The binder covered a surface of diphthamide biosynthesis protein 3 made of a short proline- and cysteine-rich stretch, neighbouring strands bearing acidic side chains, the N-terminus and a nearby loop.

Target sequence: MSYDDVEIEDMEWNEELQAYTYPCPCGDLFQITKDDLKLGEEIARCPSCSLYITVIYNIEDFSDHNRNNKPLQPSNPQSLTVA

Starting antibody Fv: VH: QVQLVQSGAEVKKPGSSVKVSCKASGGSLSNSQVSWVRQAPGQGLEWMGWILPKFGITNYAQKFQGRVIITADESSNTAYMELNSLKSEDTAVYYCAKTPDFYPGLKGGGYTLAFPIWGQGTMVTVSS VL: DIVLTQTPLSLPVSLGDQASISCRSSQSVYDSQRGYLFHWYLQKPGQSPKLLIYKVSNRESGVPDRFSGSGSGTDFTLKISRVEAEDLGVYFCSQEGYNSRITFGAGTKLELK

The predicted pose of the binder on its target:
């Protein structure tokens, strides 16, 4: 069940959990791993209850395609490496 | 001020069920967690479970799993605790308690889930 | 579930004494966002429990400053600098930082000698 939509900037990085976290009204933390964000996951779930939040973020900040979004020096195309 | 008023004392026979009500006034239960806590005569506090009334989501202590049903009715601003298959050891005072309110989008607030607000308690006596 | 062990179970005092109550948890439950969700309640005779201290050391509104809480890891302490008659009753520690399940200590009865 959806609780809220949350900007990722309002979440906290939690080293023990290896996840971004946000307070759940049940007393636990909504969690979403960085790996899940890279895969385009938007749902952070509470481990103690069925609530979830939708995480609002720019997937390009976490995407394997970050190299393709890198600002170019004037007109210098950036080639993708194969392999 | 938010107040929690519970239903009156009950005397029950073994094997029966009891349902205790907990009505809020001066504020809504919808944006809080409500816990049920019991206390046998001369004993300590024992957490039974909680509900998030807005969502109908519950969490039960392992000891009571399968015997307790916690519900809420937002329209009447009332939470309920039903305990089934009563035994003499279920004789206790049953309390409801609530957390401070939460809101979607609340940022930077203290993360406090303690219970500042308690009902007056409901004595349930189970005897043959 | 987390077990909270309070000591002592009975604490006889004279009015004006300093009192100290210990609560030890079976495991440490901490994270940087929630901290320790560890609380103290007082139950006076014939009354419902009353929140005194939340999150280890924060006094609830209306609680006198003679009450203080401290601790970390698995060891937590409630202190009363000068016991007054209104402070008599049973003190319970509680925690809720593990799977959103709540447990209480067995209680410490603060009573006159």
């Amino acid at each position: 069940m959806s609780y809220d939509d949350v900007e990722i900037e309002d979440m906290e990085w939690n080293e023990e959990l290896q996840a971004y976290t946000y307070p759940c009204p049940c007393g636990d933390l909504f969690q979403i791993t960085k790996d899940d964000l890279k895969l385009g996951e938007e749902i952070a779930r509470c481990p103690s209850c069925s609530l979830y939040i939708t995480v609002i973020y720019n997937i390009e900040d976490f995407s394997d395609h970050n190299r393709n979004n890198k600002p170019l020096q004037p007109s210098n195309p950036q080639s993708l490496t194969v392999a | 001020q938010v107040q929690l008023v519970q239903s009156g004392a009950e005397v029950k026979k073994p094997g029966s069920s009891v349902k205790v009500s907990c009505k809020a006034s001066g504020g809504s239960l919808s944006n809080s967690q409500v816990s049920w806590v019991r206390q046998a005569p001369g004993q300590g506090l024992e957490w039974m479970g909680w509900i998030l009334p807005k969502f109908g989501i519950t969490n039960y202590a392992q000891k009571f799993q399968g015997r307790v049903i916690i519900t809420a009715d937002e329209s009447s601003n009332t939470a309920y605790m039903e305990l089934n298959s009563l035994k003499s050891e279920d004789t206790a005072v049953y309390y409801c308690a609530k957390t401070p309110d939460f809101y979607p989008g609340l940022k930077g607030g203290g993360y406090t889930l303690a219970f500042p607000i308690w009902g007056q308690g409901t004595m349930v006596t189970v005897s043959s | 579930d987390i077990v909270l062990t309070q000591t002592p179970l009975s604490l006889p005092v004279s009015l004006g004494d300093q009192a100290s109550i210990s609560c030890r948890s079976s495991q440490s439950v901490y994270d940087s966002q929630r901290g320790y969700l560890f609380h103290w309640y007082l139950q006076k005779p014939g009354q419902s429990p009353k929140l005194l201290i939340y999150k280890v050391s924060n006094r609830e509104s209306g609680v006198p400053d003679r009450f203080s809480g401290s601790g970390s890891g698995t060891d937590f302490t409630l202190k009363i600098s000068r016991v007054e008659a209104e402070d008599l009753g049973v003190y319970f520690c509680s925690q809720e930082g593990y799977n959103s399940r709540i447990t209480f200590g067995a209680g410490t009865k603060l009573e006159l000698k």

All structures and effects described here were predicted computationally, and none was tested by experiment. Binder residues carry H: (heavy chain) or L: (light chain), target residues have no prefix, and numbering is sequential along each chain.

## Round 1

Relative to the starting design, H:Ile57Asn/H:Gly105Asn/L:Tyr30Trp weakened the predicted association. H:Ile57 had rested against Leu51, whereas asparagine lay against Cys49, possibly sacrificing a useful hydrophobic contact. H:Asn105 kept the backbone hydrogen bond to Asp4, and neither L:Tyr30 nor its replacement engaged the target consistently.

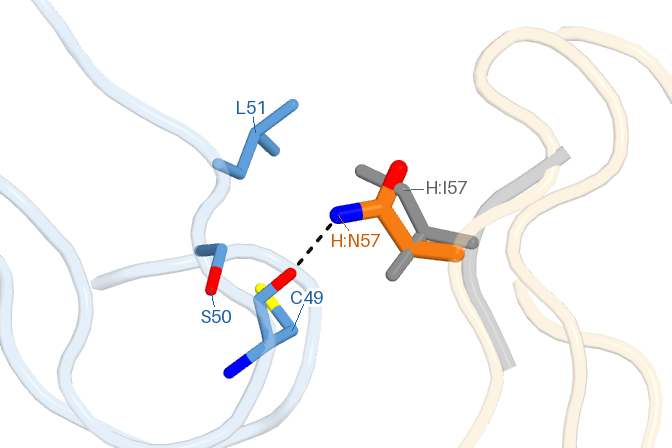
H:Ile57Asn near Cys49 and Leu51, with the old binder overlaid on the new pose (old side chain gray, new orange, target residues blue). These views use one predicted model apiece and draw its polar contacts as dashes; a bond that most other predictions lack is treated as absent in the text.

## Round 2

With H:Leu52Trp/L:Gln33Asp/L:Arg34Val, the binder was predicted to hold the target far less firmly. H:Leu52 had covered Pro25 and Cys26, L:Gln33 had hydrogen-bonded to Thr21, and L:Arg34 had formed a salt bridge with Asp28. The variant could not be placed reliably, leaving its contacts unknown.

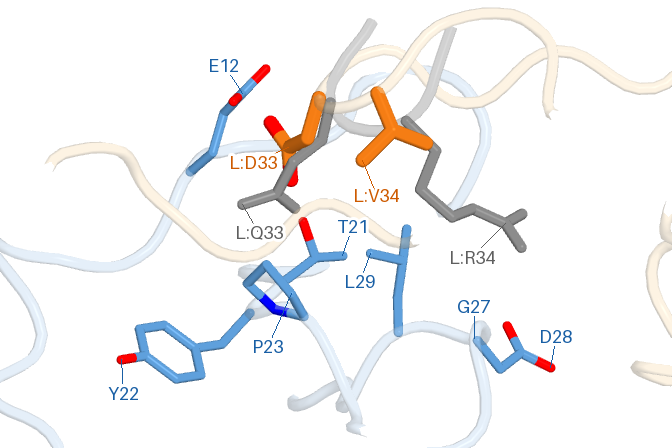
L:Gln33Asp/L:Arg34Val overlaid on the earlier pose, near Glu12, Thr21 and Asp28.

## Round 3

H:Asn59Gln/L:Gln33Tyr was a setback for modelled binding. L:Tyr33 stayed against Glu12 and Pro23 but lost glutamine's Leu29 contact and Thr21 hydrogen bond, a plausible cost. H:Gln59, like its predecessor, only grazed Ser48.

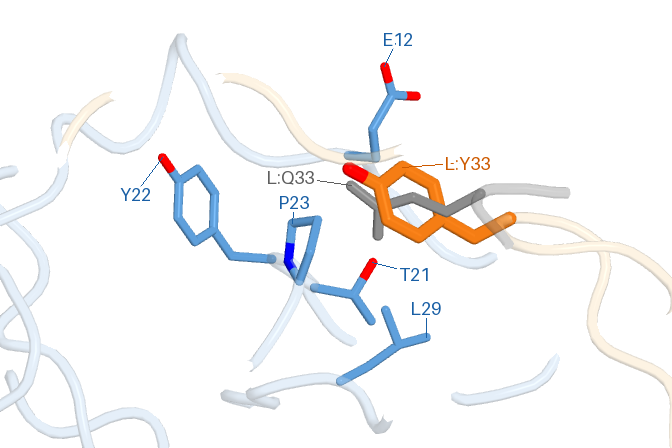
L:Gln33Tyr near Glu12, Thr21 and Pro23.

## Round 4

The H:Tyr111Gly/L:Gln33Tyr variant was expected to bind more weakly than the starting design. Glycine removed a ring that had lain against Pro23, and the glutamine bonded to Thr21 was also replaced. No dependable pose emerged to explain the result.

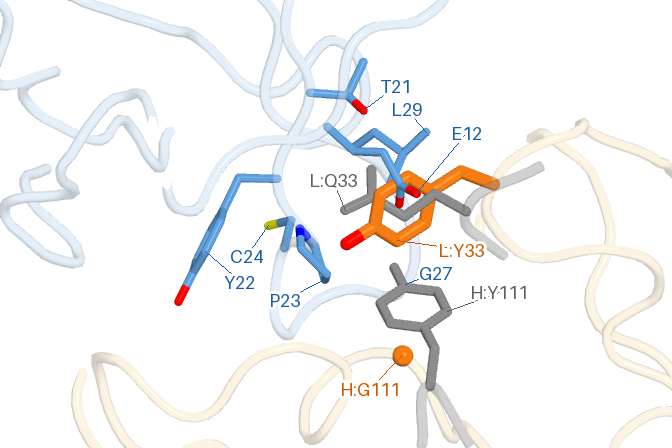
H:Tyr111Gly/L:Gln33Tyr near Thr21, Pro23 and Cys24.

## Round 5

L:Glu96Arg gave a binder predicted to be tighter than the starting design, and was carried forward. Glutamate had made no lasting contact, while arginine just reached Cys26 and Gly27. Elsewhere, H:Gln33 gained a hydrogen bond to the Pro25 backbone, although some packing against Tyr3 disappeared. Reversing a negative charge may have suited this acidic target.

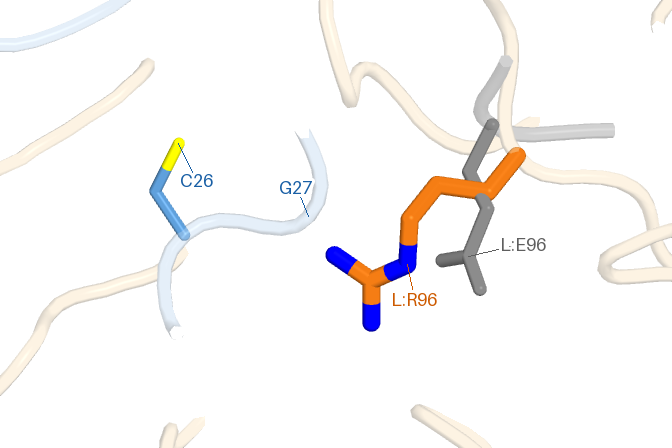
L:Glu96Arg near Cys26 and Gly27.

## Round 6

When H:Gly105His/H:Leu106Pro/L:Gln33Tyr was introduced into the best design so far, predicted binding was weakened. Proline, which lacks an amide hydrogen, lost leucine's backbone bond to Tyr22. H:His105 bonded to Tyr22 instead, giving up glycine's bond to Asp4. L:Tyr33 touched Thr21 but no longer hydrogen-bonded to it.

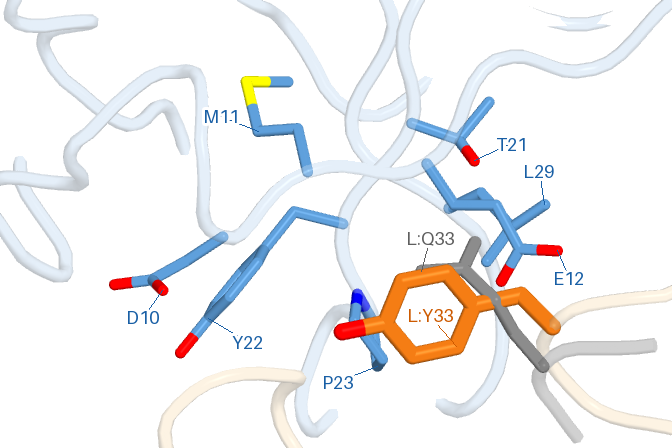
L:Gln33Tyr near Glu12, Thr21 and Pro23.

## Round 7

H:Trp50Leu/H:Tyr111Ile/L:Arg34Ser weakened the computed association. H:Leu50 scarcely reached Cys26, which tryptophan had covered. H:Ile111 packed along Pro23 to Pro25 but lacked tyrosine's hydrogen bond to Tyr3. L:Ser34 lost arginine's links to Gly27, Asp28 and Leu29. The smaller side chains probably left the interface underfilled.

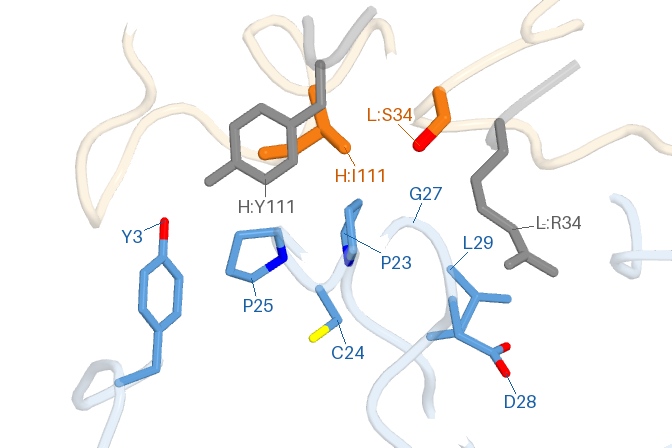
H:Tyr111Ile/L:Arg34Ser near Tyr3, Pro23 and Asp28.

## Round 8

With H:Gly109His/L:Ser100Ala, the modelled binder held the target more firmly, and both mutations were kept. L:Ala100 exchanged serine's hydrogen bond to the Cys26 backbone for packing against that residue, while L:Arg96 took over as the bonding partner. H:Gly109 had brushed Pro23, and histidine made no persistent contact. This suggested a light-chain effect, but neither mutation was tested alone.

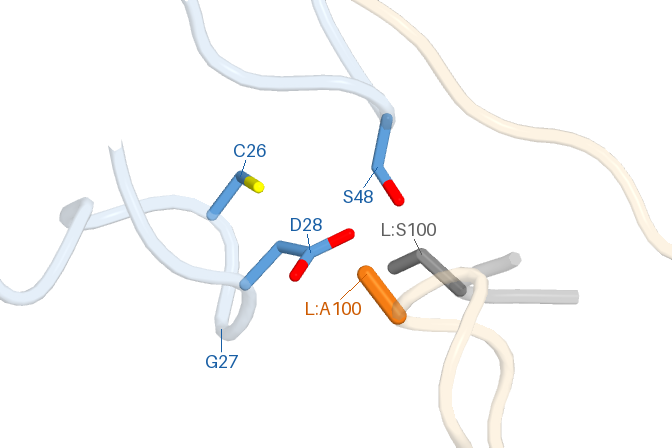
L:Ser100Ala near Cys26 and Gly27.

## Round 9

Introduced into this binder, H:Lys107Gln/H:Tyr111His was a predicted setback for binding. H:Lys107 had lain along Tyr22 and Pro23 and bonded to the backbones of Asp10 and Ser79; glutamine retained none of this. H:His111 lost tyrosine's bond to the Cys24 backbone and only skimmed Pro23. Both replacements may have been too short.

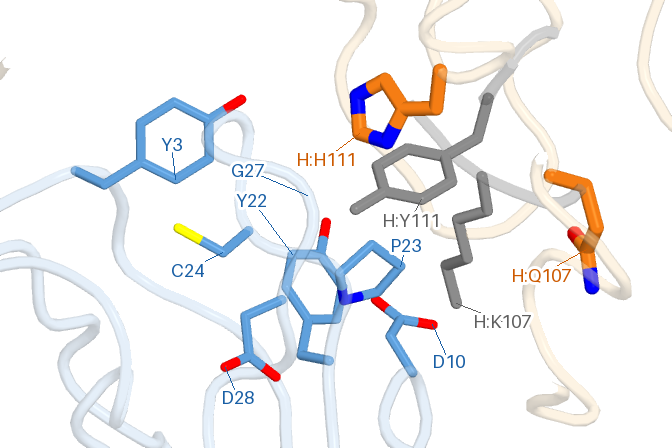
H:Lys107Gln/H:Tyr111His near Asp10, Tyr22, Pro23 and Cys24.

## Round 10

The L:Gln33Tyr/L:Tyr98Ser variant was expected to bind more weakly than the best design so far. L:Tyr33 gained a bond to the Asp10 backbone and packing against Tyr22, but forfeited glutamine's bonds to Thr21, perhaps a poor exchange. L:Ser98, like the tyrosine before it, had only marginal contact with Asp28 and Ser48.

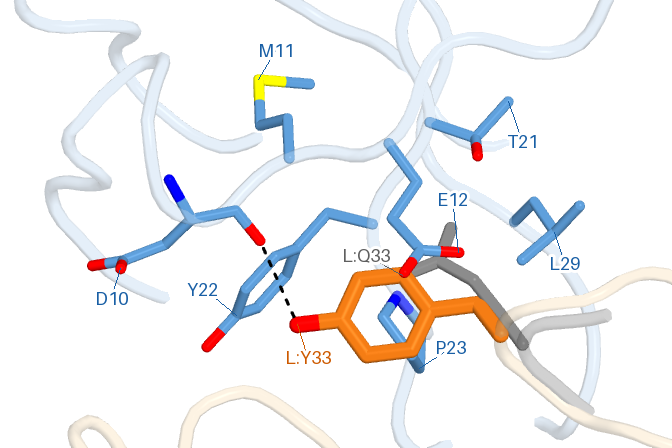
L:Gln33Tyr near Asp10, Thr21 and Tyr22.

## Round 11

L:Asp31Asn/L:Gln33Glu/L:Arg34Tyr gave a binder computed to be tighter, and all three mutations were carried forward. L:Asp31 had grazed Leu29, whereas asparagine bonded to the Gly27 backbone, a role previously filled by L:Arg34. L:Tyr34 gave up the Asp28 salt bridge but lay across Pro23, Cys24 and Gly27 and bonded to the Cys24 backbone. L:Glu33 kept a bond to Thr21 and added one to the Tyr22 backbone, despite the like charge of nearby Glu12. Together, packing and backbone recognition apparently outweighed the electrostatic costs.

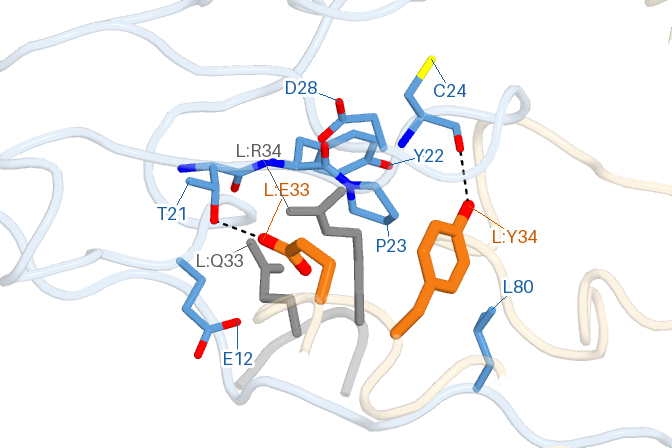
L:Gln33Glu/L:Arg34Tyr near Glu12, Thr21, Pro23 and Cys24.

## Round 12

When H:Tyr111Phe/L:Tyr34Arg was introduced, predicted binding was greatly weakened. H:Phe111 packed along Pro23 to Pro25 but, having no hydroxyl, lost the bond to the Pro25 backbone. L:Arg34 abandoned Pro23 and Cys24 and bonded to Gly27 in place of L:Asn31, suggesting competition for the same backbone.

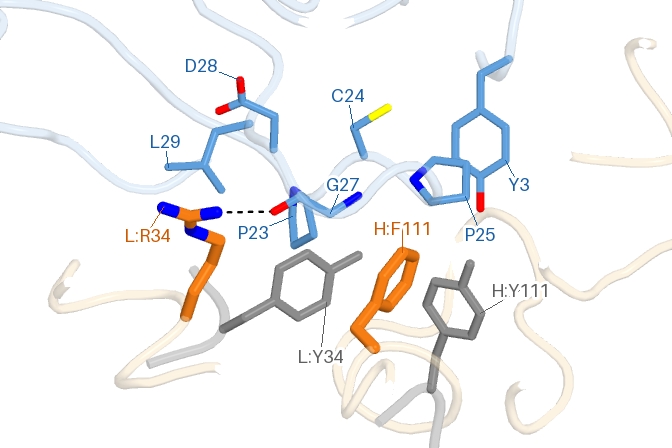
H:Tyr111Phe/L:Tyr34Arg near Cys24, Pro25 and Gly27.

## Round 13

Relative to the best design so far, H:Gly105Tyr/H:Tyr111Phe/L:Tyr54Trp weakened the modelled association. H:Phe111 lost tyrosine's hold on Pro25. H:Tyr105 lost glycine's faint contact with Asp4, and neighbouring H:Pro104 left Tyr3 and Asp4, perhaps because the loop shifted. The framework residue L:Trp54, like its predecessor, made no sustained contact.

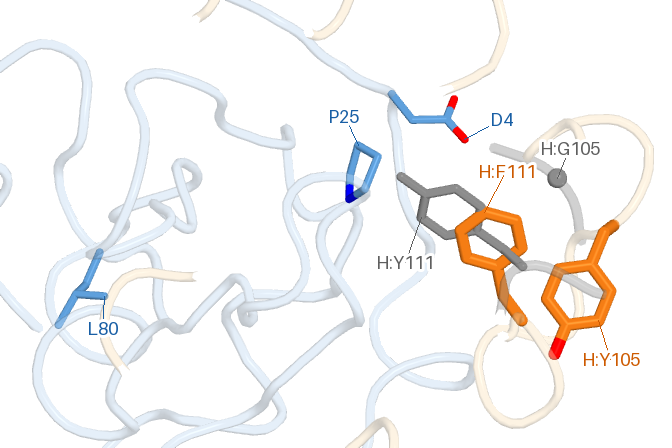
H:Gly105Tyr/H:Tyr111Phe near Asp4 and Pro25.

## Round 14

With H:Leu106Lys, the binder was predicted to hold the target about as firmly, and the mutation was not kept. Neither leucine nor lysine engaged the target steadily, so positive charge alone seemed to offer little here.

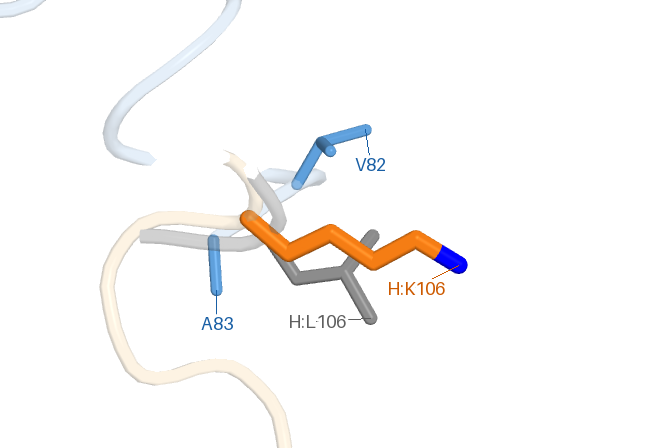
H:Leu106Lys with Val82 and Ala83.

## Round 15

H:Leu106Lys/L:Glu33Gln/L:Tyr34Arg was a large setback for predicted binding. H:Lys106 merely brushed Tyr22. L:Gln33 lacked glutamate's bonds to Thr21 and Tyr22, and L:Arg34 traded tyrosine's packing and Cys24 bond for a glancing contact with Gly27. The bonds from L:Asn31 and H:Tyr111 to the target backbone also vanished. Since H:Leu106Lys alone had been neutral, the two reversions were the likely cause.

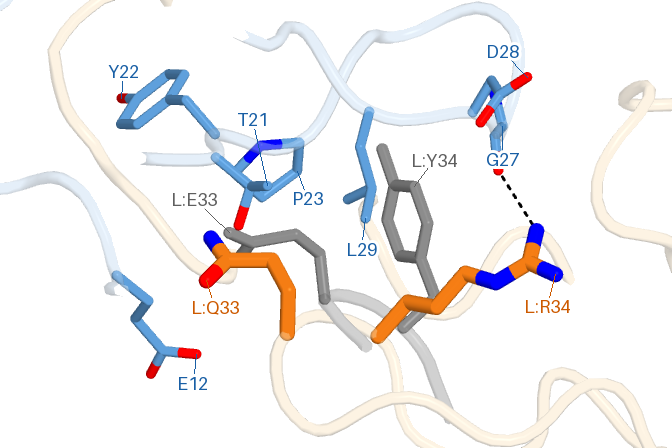
L:Glu33Gln/L:Tyr34Arg near Thr21, Tyr22 and Gly27.

## Final design

The best design overall came from round 11 and was predicted to bind far better than the starting design. It combined H:Gly109His with L:Asp31Asn/L:Gln33Glu/L:Arg34Tyr/L:Glu96Arg/L:Ser100Ala, and its interface was modelled with confidence.

Final sequence: VH: QVQLVQSGAEVKKPGSSVKVSCKASGGSLSNSQVSWVRQAPGQGLEWMGWILPKFGITNYAQKFQGRVIITADESSNTAYMELNSLKSEDTAVYYCAKTPDFYPGLKGHGYTLAFPIWGQGTMVTVSS VL: DIVLTQTPLSLPVSLGDQASISCRSSQSVYNSEYGYLFHWYLQKPGQSPKLLIYKVSNRESGVPDRFSGSGSGTDFTLKISRVEAEDLGVYFCSQRGYNARITFGAGTKLELK

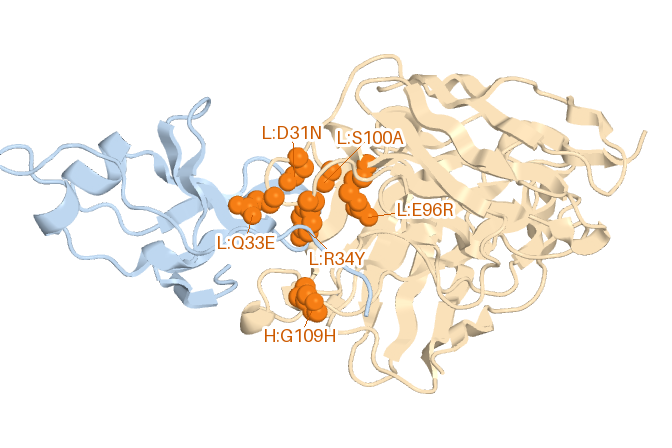
The final complex, with the target pale blue, the binder pale orange and side chains differing from the start as orange spheres.

## What the target favored

The predictions favored covering Pro23 to Gly27 while hydrogen-bonding to its backbone. H:Trp50, H:Leu52, H:Leu113 and the small L:Ala100 supplied nonpolar packing, which H:Phe55, H:Ile57, H:Phe102 and H:Pro104 extended over the N-terminus and Leu51. Tyrosines at H:111 and L:34 provided both a ring and a hydroxyl, while H:Gln33, L:Asn31 and L:Arg96 added further bonds to the target backbone. Long polar side chains suited the edge, with H:Lys107 reaching Asp10 and L:Glu33 reaching Thr21. Of the retained mutations, only L:Glu96Arg was assessed alone.

The predictions disfavored variants with tyrosine at L:33, small residues at L:34, a return to arginine there alongside L:Asn31, or replacements of H:Tyr111 or H:Gly105, although each of these came with other mutations. Despite the target's acidity, they favored well-placed packing and hydrogen bonds over simply adding positive charge.